# Antibody Fv substitutions against a STAS/SEC14 domain-containing protein

The target is a STAS/SEC14 domain-containing protein from Marinilabiliales bacterium.

Target sequence: MIEKRKDEFGEYLFVKSNSMVNIEDMIAGIQYLENDNSLPRKLRIIEDARSAEVNFSPIDTSELSEHMHKVALKYDYIKHAVIHSNPRNTAMAMLVQKNKKDQNYFLEVFSTFEGAIHWLKNS

Starting Fv, numbered sequentially along each chain: VH: QVQLQQPGTELVNPGASLKMSCKTSGYDSTSYSIHWVKQTPGQGLEWIGAIDPKNGATSYSQKFKGKATLTTDTSSSTAYMQLSSLTSEDSAVYYCARRSEGTLDYWGQGTSVTVSS VL: QIVLTQSPSSLAVSVGEKVTLSCKSSQSLSTSNYGINLLAWYQQKSGRSPKLLLHWASTRASGVPDRFTGSGSGTDFTLTISSVKAEDLAVYYCQQYYGYPYTFGGGTKLEIK

Structure prediction before any mutation:
């Protein structure tokens, strides 16, 4: 589920991920960012993935990173905070973070909503 | 022009190890994972595992953990699968295939492995 | 792991006949967030490697003739050949890529009378 929201800094995206999250769902979400021309060029995303189970492998992280790189070319920057609640999902998100090569897609992993909001607002 | 080249036939003794190659050409080998599939008449097609050439990450089917080891050499655009402790049950055709956009869109011609008794 | 059951295991038809092949999954292959069906169909002719026919259950790969169509969602999928040609003699496999390990159906052998 993707929802457009506003705060004192403008429009941002709230994403809630539930159930099994495959690499194809993640790529489809990135393609939404590529195809929606109404989003701010300084894009902020908060993703609540605490109710999700990651269903992809370390072998998929390079493909995901290539899609992230392509979409980042459309924006001045993307700040993407992901909230995970278990160690396995956290480790997978960190592998994606480690494998990305772009300069303007900022992916950060958090265990709490408060930490994610603080990061999203302060940078 | 995407091509995956495999040796055609390997004859090996029981108990030995075999390392087979999958040489890729016609595309950027670091952008796509290489998947390995075993084919036997009785068991059909079985996914063995895969490797990401960019970072060396691997994933294996539980059945093939300890049997198969996947590696790559990015300088030669070649993926490898080593099968250990060969038995007659390892006699099969082994394919490598490129994963693109979720599917295995290009396959090697297969390596026919015969484990003699 | 996800089990794919193909039916029939074999069939023989005349050139020009319509053929319908079934693939049933032990669990849904539709992704949770966007409903993408993660099923592929492959054709394998004798002595050759598998060839991708369809992905996302119904999308033809490049160069695949229009007589090959895919349908279905969730757990039930169908490959249809609208007018069989002699060159369609092959084994047809479905494959799921919803989750690791990837698995294949047992195949359907299509013979030409």
């Amino acid at each position: 589920m993707i929802e457009k929201r506003k705060d004192e800094f403008g429009e941002y995206l709230f994403v809630k991920s539930n159930s099994m999250v495959n690499i194809e769902d993640m790529i489809a979400g990135i393609q939404y960012l590529e195809n929606d021309n109404s989003l701010p060029r300084k894009l902020r995303i908060i993703e609540d993935a605490r109710s999700a189970e990651v269903n992809f492998s370390p072998i998929d992280t390079s493909e995901l990173s290539e899609h992230m790189h392509k979409v980042a070319l459309k924006y001045d920057y993307i700040k993407h905070a992901v909230i995970h609640s278990n160690p396995r999902n956290t480790a997978m998100a960190m592998l994606v973070q480690k494998n990305k090569k772009d300069q303007n897609y900022f992916l950060e992993v958090f265990s709490t909503f408060e930490g994610a909001i603080h990061w999203l607002k302060n940078s | 022009q995407v091509q995956l080249q495999q040796p055609g036939t390997e004859l090996v003794n029981p108990g030995a190890s075999l390392k087979m190659s999958c040489k890729t050409s016609g595309y950027d080998s670091t952008s796509y994972s290489i998947h390995w599939v075993k084919q036997t008449p009785g068991q059909g097609l079985e996914w063995i595992g895969a490797i990401d050439p960019k970072n060396g990450a691997t994933s294996y089917s539980q059945k093939f953990k300890g049997k198969a080891t996947l590696t790559t050499d990015t300088s030669s655009s070649t993926a490898y699968m080593q099968l250990s402790s060969l038995t007659s049950e390892d006699s099969a055709v082994y394919y490598c295939a490129r994963r693109s956009e979720g599917t295995l869109d290009y396959w090697g011609q297969g390596t026919s492995v015969t484990v003699s008794s | 792991q996800i089990v794919l059951t193909q039916s029939p295991s074999s069939l023989a038809v005349s050139v020009g006949e319509k053929v319908t092949l079934s693939c049933k999954s032990s669990q849904s292959l539709s992704t949770s967030n966007y409903g993408i069906n993660l099923l592929a169909w492959y054709q394998q002719k004798s002595g050759r490697s598998p060839k991708l026919l369809l992905h996302w259950a119904s999308t033809r790969a490049s160069g695949v003739p229009d007589r090959f169509t895919g349908s279905g969602s969730g757990t039930d999928f169908t490959l249809t050949i609208s007018s069989v040609k002699a060159e369609d003699l092959a084994v047809y496999y479905c494959q799921q890529y919803y989750g690791y390990p990837y698995t294949f159906g047992g195949g359907t052998k299509l013979e030409i009378k």

All structures and binding outcomes described here are computational predictions, not measurements.

## The heavy-chain loops

The first mutant combines heavy S33D and R99K. In the starting design, which serves as the initial reference, heavy Ser33 grazes target Ile59, and heavy Arg99 forms salt bridges with target Glu24, Asp60 and Glu63. With these substitutions, the predicted hold on the target loosens greatly. No reliable pose emerges. Lysine may bridge the carboxylates less well than arginine's broad guanidinium group, or the added aspartate may be repelled by this acidic surface.

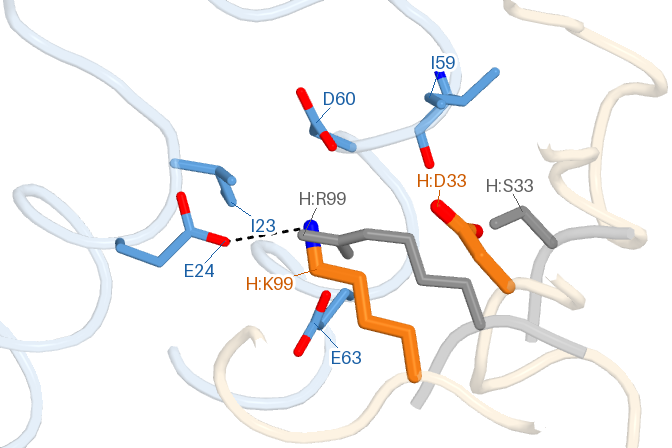
Heavy R99K and S33D near target Glu24, Ile59, Asp60 and Glu63, with old side chains in gray, new ones in orange and target residues in blue. Throughout, dashed lines are the polar contacts of just the one model drawn; the text counts only contacts that most of the models share.

The next mutant carries heavy K54N and E101V. Heavy Lys54 pairs with target Glu66 and rests against Ser62, but also against the like-charged Lys101; heavy Glu101 brushes target Glu63. This mutant is predicted to bind better and becomes the reference. Heavy Asn54 hydrogen-bonds to target Ser62, and the backbone of heavy Val101 to target Glu63. Each substitution removes a charge from beside a like charge, which may outweigh the lost salt bridge, although their contributions cannot be separated.

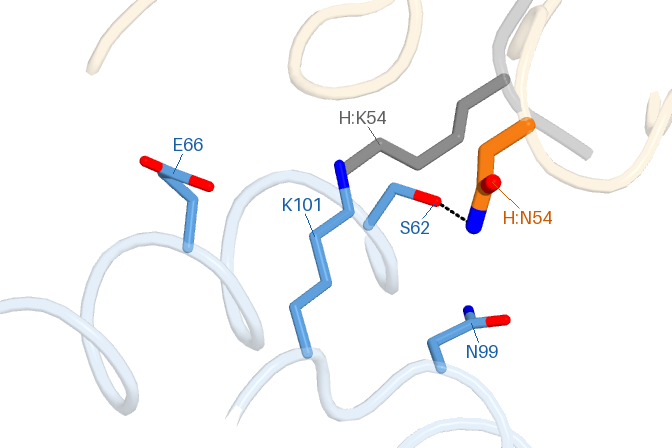
Heavy K54N beside target Ser62, Glu66 and Lys101.

Heavy H35W, S100R and V101K are tested together. Heavy His35 and Ser100 only skim target Ile59 and Glu63, respectively, while heavy Val101 makes its backbone bond to Glu63. The computed verdict is reduced binding, and the reference stands. Heavy Lys101 keeps that bond and meets target His67, but heavy Trp35 finds no steady partner and heavy Arg100 lies near target Lys70. Repulsion there may contribute, as may the loss of light-chain backbone bonds to target Asp25.

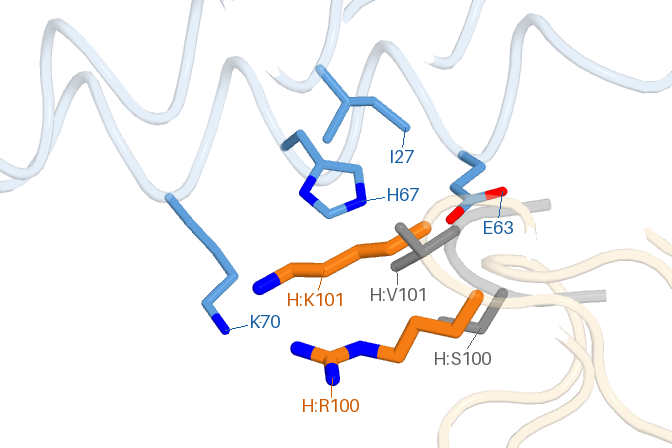
Heavy V101K and S100R with target Ile27, Glu63, His67 and Lys70.

Heavy D52Y is paired with light W56S. Heavy Asp52 lies against target Ile59 and hydrogen-bonds to Ser62; light Trp56 has marginal contact with target Glu24 and Gln31. The modelled hold loosens, so neither substitution is kept. Heavy Tyr52 preserves the aspartate's contacts, but heavy Asn54 and Asn55 lose their bonds to target Ser62 and Thr61, suggesting that the ring crowds its neighbours. Light Ser56 makes no lasting contact.

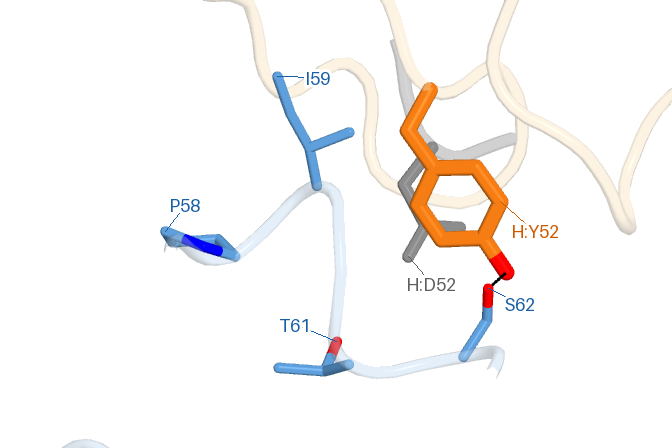
Heavy D52Y beside target Pro58, Ile59, Thr61 and Ser62.

Heavy D52E and N54S alter two residues that hydrogen-bond to target Ser62. This mutant is expected to bind far worse and is set aside. With no dependable pose, its contacts cannot explain the result. Lengthening one side chain while shortening the other may spoil the spacing these bonds require.

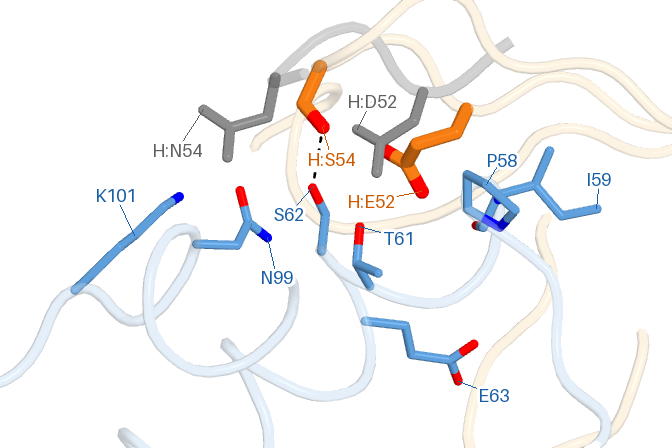
Heavy D52E and N54S near target Ile59, Thr61, Ser62 and Glu63.

Heavy D52N comes with heavy S100Y, replacing the aspartate at target Ile59 and Ser62 and the serine at the edge of target Glu63. The predicted verdict is improved binding, making this the reference. Heavy Asn52 retains the old contacts and adds hydrogen bonds to the backbone of target Pro58 and Ile59, plausibly because an amide can donate to carbonyls where a carboxylate cannot. Heavy Tyr100 settles against target His67, and heavy Ser31 gains a main-chain bond with target Glu63. Either substitution, or both, could account for the gain.

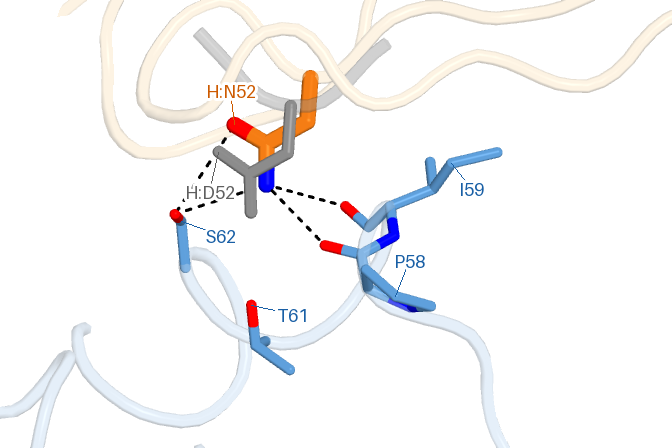
Heavy D52N with target Pro58, Ile59, Thr61 and Ser62.

## CDR-L1, CDR-L3 and the heavy-chain contacts

Light S32Q and I36K both lie in CDR-L1. Light Ser32 brushes target Ser19, Met20 and Asp25, and light Ile36 rests on target Ala28. The computed hold is essentially unchanged, and the reference is retained. Light Gln32 and Lys36 merely graze target Ser19 and Ala28, respectively, so these positions appear peripheral.

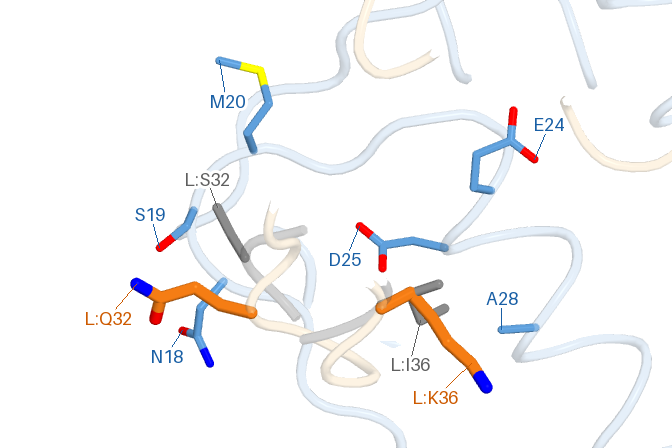
Light S32Q and I36K near target Ser19, Met20, Asp25 and Ala28.

Another mutant joins heavy Y32H to light Y100R. Heavy Tyr32 leans on target Glu63 and Glu66, while light Tyr100 covers target Ser57, Ile59 and Asp60 and hydrogen-bonds to the last. It is predicted to bind far worse and is not carried forward. No credible pose is found. Although arginine would complement target Asp60 in charge, the shape of one or both tyrosine rings may matter more.

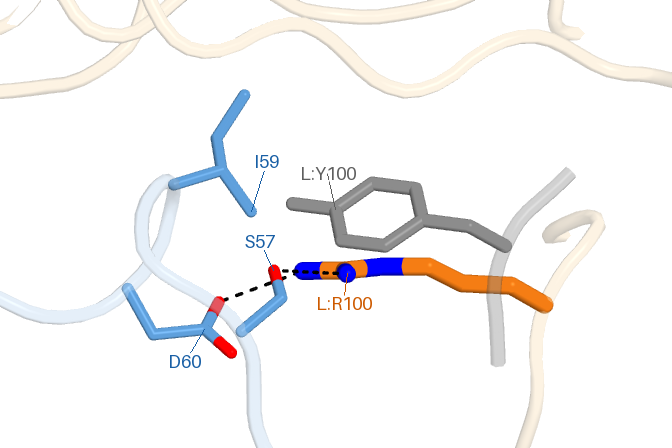
Light Y100R beside target Ser57, Ile59 and Asp60.

Heavy S31K is combined with light Y97N and Y98W. Heavy Ser31 hydrogen-bonds to target Glu66 and, main chain to main chain, to Glu63. Light Tyr97 lies against target Glu24, and the backbone of light Tyr98 bonds to target Asn22. The modelled verdict is improved binding, and all three enter the reference.

Heavy Lys31 keeps the main-chain bond and forms a salt bridge with target Glu66. Light Asn97 hydrogen-bonds to target Glu24, and light Trp98 trades the backbone bond for packing on target Met20. Heavy Gly102 and light Trp56 also engage target Glu24. Better pairing of both glutamates probably helps, although no substitution is tested alone.

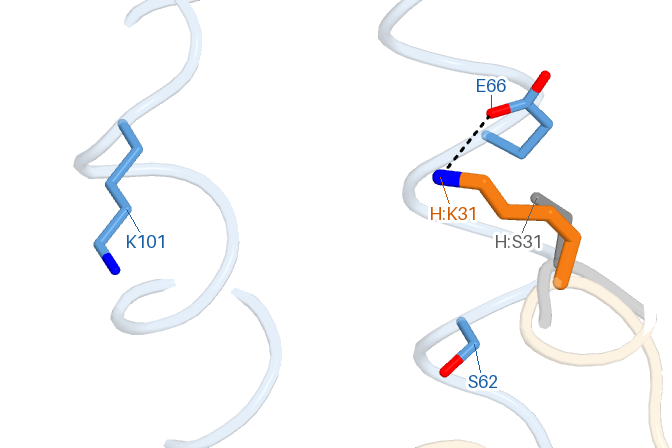
Heavy S31K with target Ser62, Glu66 and Lys101.

## The Glu24–Asp25 and Pro58–Glu63 surfaces of the target

Heavy R99M accompanies light L38R. Heavy Arg99 now contacts target Ile23 and forms salt bridges with Glu24 and Glu63; light Leu38 sits against target Asn22 and Glu24. The predicted hold loosens sharply, leaving the reference in place. Light Arg38 gains a hydrogen bond to target Asn22 and a salt bridge with Asp25, but heavy Met99 only grazes target Glu63, and heavy Gly102 loses its bond to target Glu24. A new ion pair nearby apparently cannot replace the arginine that links the glutamates.

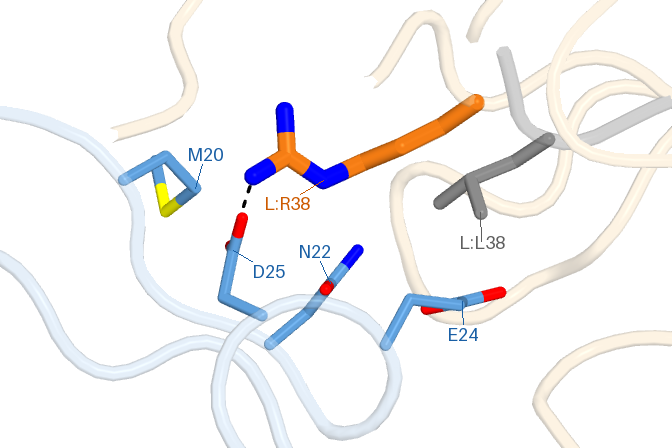
Light L38R beside target Asn22, Glu24 and Asp25.

Heavy A57Q and light N33W both enlarge a side chain. Heavy Ala57 touches target Pro58 and Ile59, while light Asn33 contacts target Ser17 and bonds to the backbone of Asn18 and Met20. This mutant is computed to bind worse and is dropped. Heavy Gln57 keeps alanine's partners, though heavy Ala50 loses target Ile59. Light Trp33 lies on target Val15 and Asp25 instead, and that packing may not repay the lost hydrogen bonds.

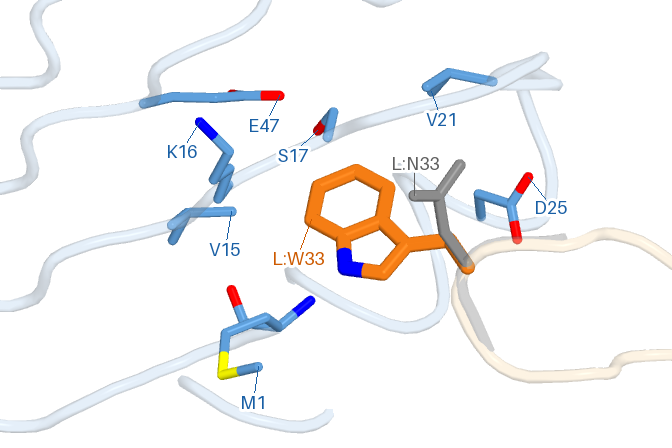
Light N33W near target Val15, Ser17 and Asp25.

Heavy S33M, heavy A57F and light Y100V all surround target Ile59. Heavy Ser33 skims it, heavy Ala57 contacts it along with Pro58, and light Tyr100 covers it while bonding to Asp60. The predicted verdict is greatly reduced binding, so the reference stays. No trustworthy pose remains to show why. The larger heavy-chain residues may overfill the site, and valine lacks both the ring and the hydroxyl of tyrosine.

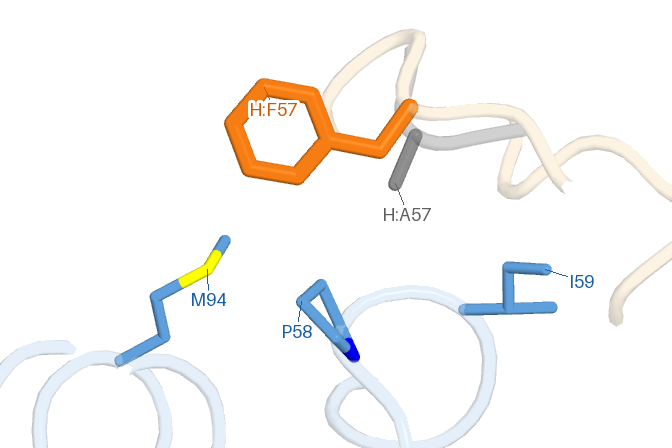
Heavy A57F laid onto the reference pose, with target Pro58, Ile59 and Met94.

Heavy N55W is tested with light Y34F. Heavy Asn55 hydrogen-bonds to target Thr61 and the Pro58 backbone and touches Met94; light Tyr34 lies across target Ile2, Asp25, Ala28 and Gly29. The modelled hold loosens, and the pair is not adopted. Light Phe34 keeps most of this packing and bonds to target Asp25 through its backbone. Heavy Trp55 moves to target Leu95 and Asn99, hydrogen-bonding to the latter. Loss of the asparagine's bonds is the likelier cost, though the missing hydroxyl may also matter.

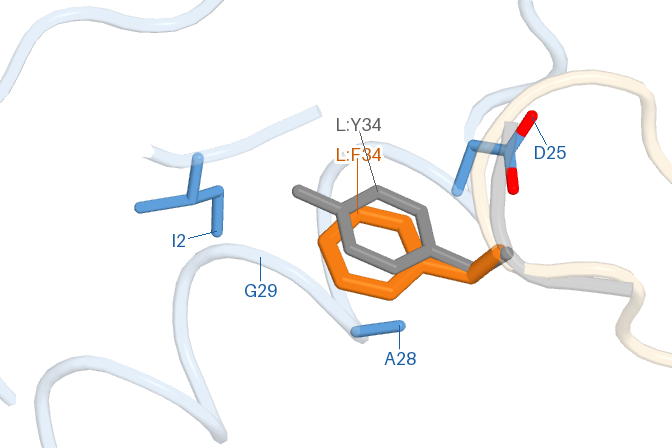
Light Y34F against target Ile2, Asp25, Ala28 and Gly29.

Heavy N52D and V101E restore two starting residues. Heavy Asn52 bonds to target Ser62 and the backbone of Pro58 and Ile59, while heavy Val101 touches target Ile27 and bonds to Glu63 through its backbone. This mutant is expected to bind far worse, and the reference is kept. Heavy Asp52 loses the bonds to the target backbone, and heavy Lys31 its main-chain bond with target Glu63. Heavy Glu101 retains valine's contacts and adds target His67, but returns negative charge to an acidic surface, a probable further penalty.

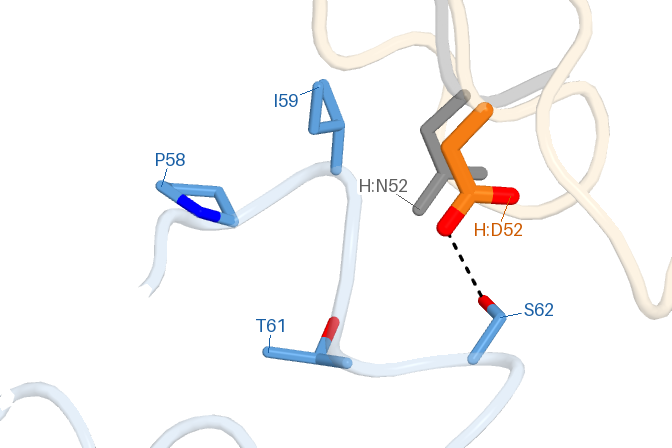
Heavy N52D beside target Pro58, Ile59, Thr61 and Ser62.

## The whole interface

The best design carries heavy S31K, D52N, K54N, S100Y and E101V with light Y97N and Y98W. It has a confidently modelled interface and is predicted to bind far better than the starting Fv.

Its sequence is: VH: QVQLQQPGTELVNPGASLKMSCKTSGYDSTKYSIHWVKQTPGQGLEWIGAINPNNGATSYSQKFKGKATLTTDTSSSTAYMQLSSLTSEDSAVYYCARRYVGTLDYWGQGTSVTVSS VL: QIVLTQSPSSLAVSVGEKVTLSCKSSQSLSTSNYGINLLAWYQQKSGRSPKLLLHWASTRASGVPDRFTGSGSGTDFTLTISSVKAEDLAVYYCQQNWGYPYTFGGGTKLEIK

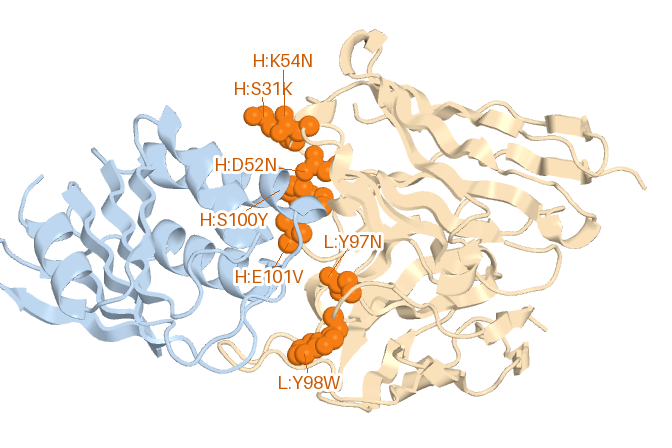
The whole complex, with the target in pale blue, the binder in pale orange and side chains that differ from the start as orange spheres.

Because substitutions are always combined, preferences at single positions are inferences. On the target's acidic surface, the predictions favor arginine at heavy 99 between Glu24 and Glu63, lysine at heavy 31 facing Glu66, and a hydrogen-bonding amide at light 97 facing Glu24. They favor asparagines at heavy 52, 54 and 55 along target Pro58 to Ser62, and at light 33 against the backbone of target Asn18 and Met20.

For packing, they favor tyrosine at light 100 over target Ile59 and Asp60, at heavy 32 on Glu63, at heavy 100 on His67 and at light 34 across Ala28 and Gly29. Tryptophan at light 98 suits target Met20, and valine at heavy 101 suits target Ile27. Light 32 and 36 appear tolerant.

The predictions argue against acidic side chains at heavy 52 and 101, positive charge near target Lys70 or Lys101, added bulk around target Ile59, and exchanging well-placed asparagines for large aromatic rings.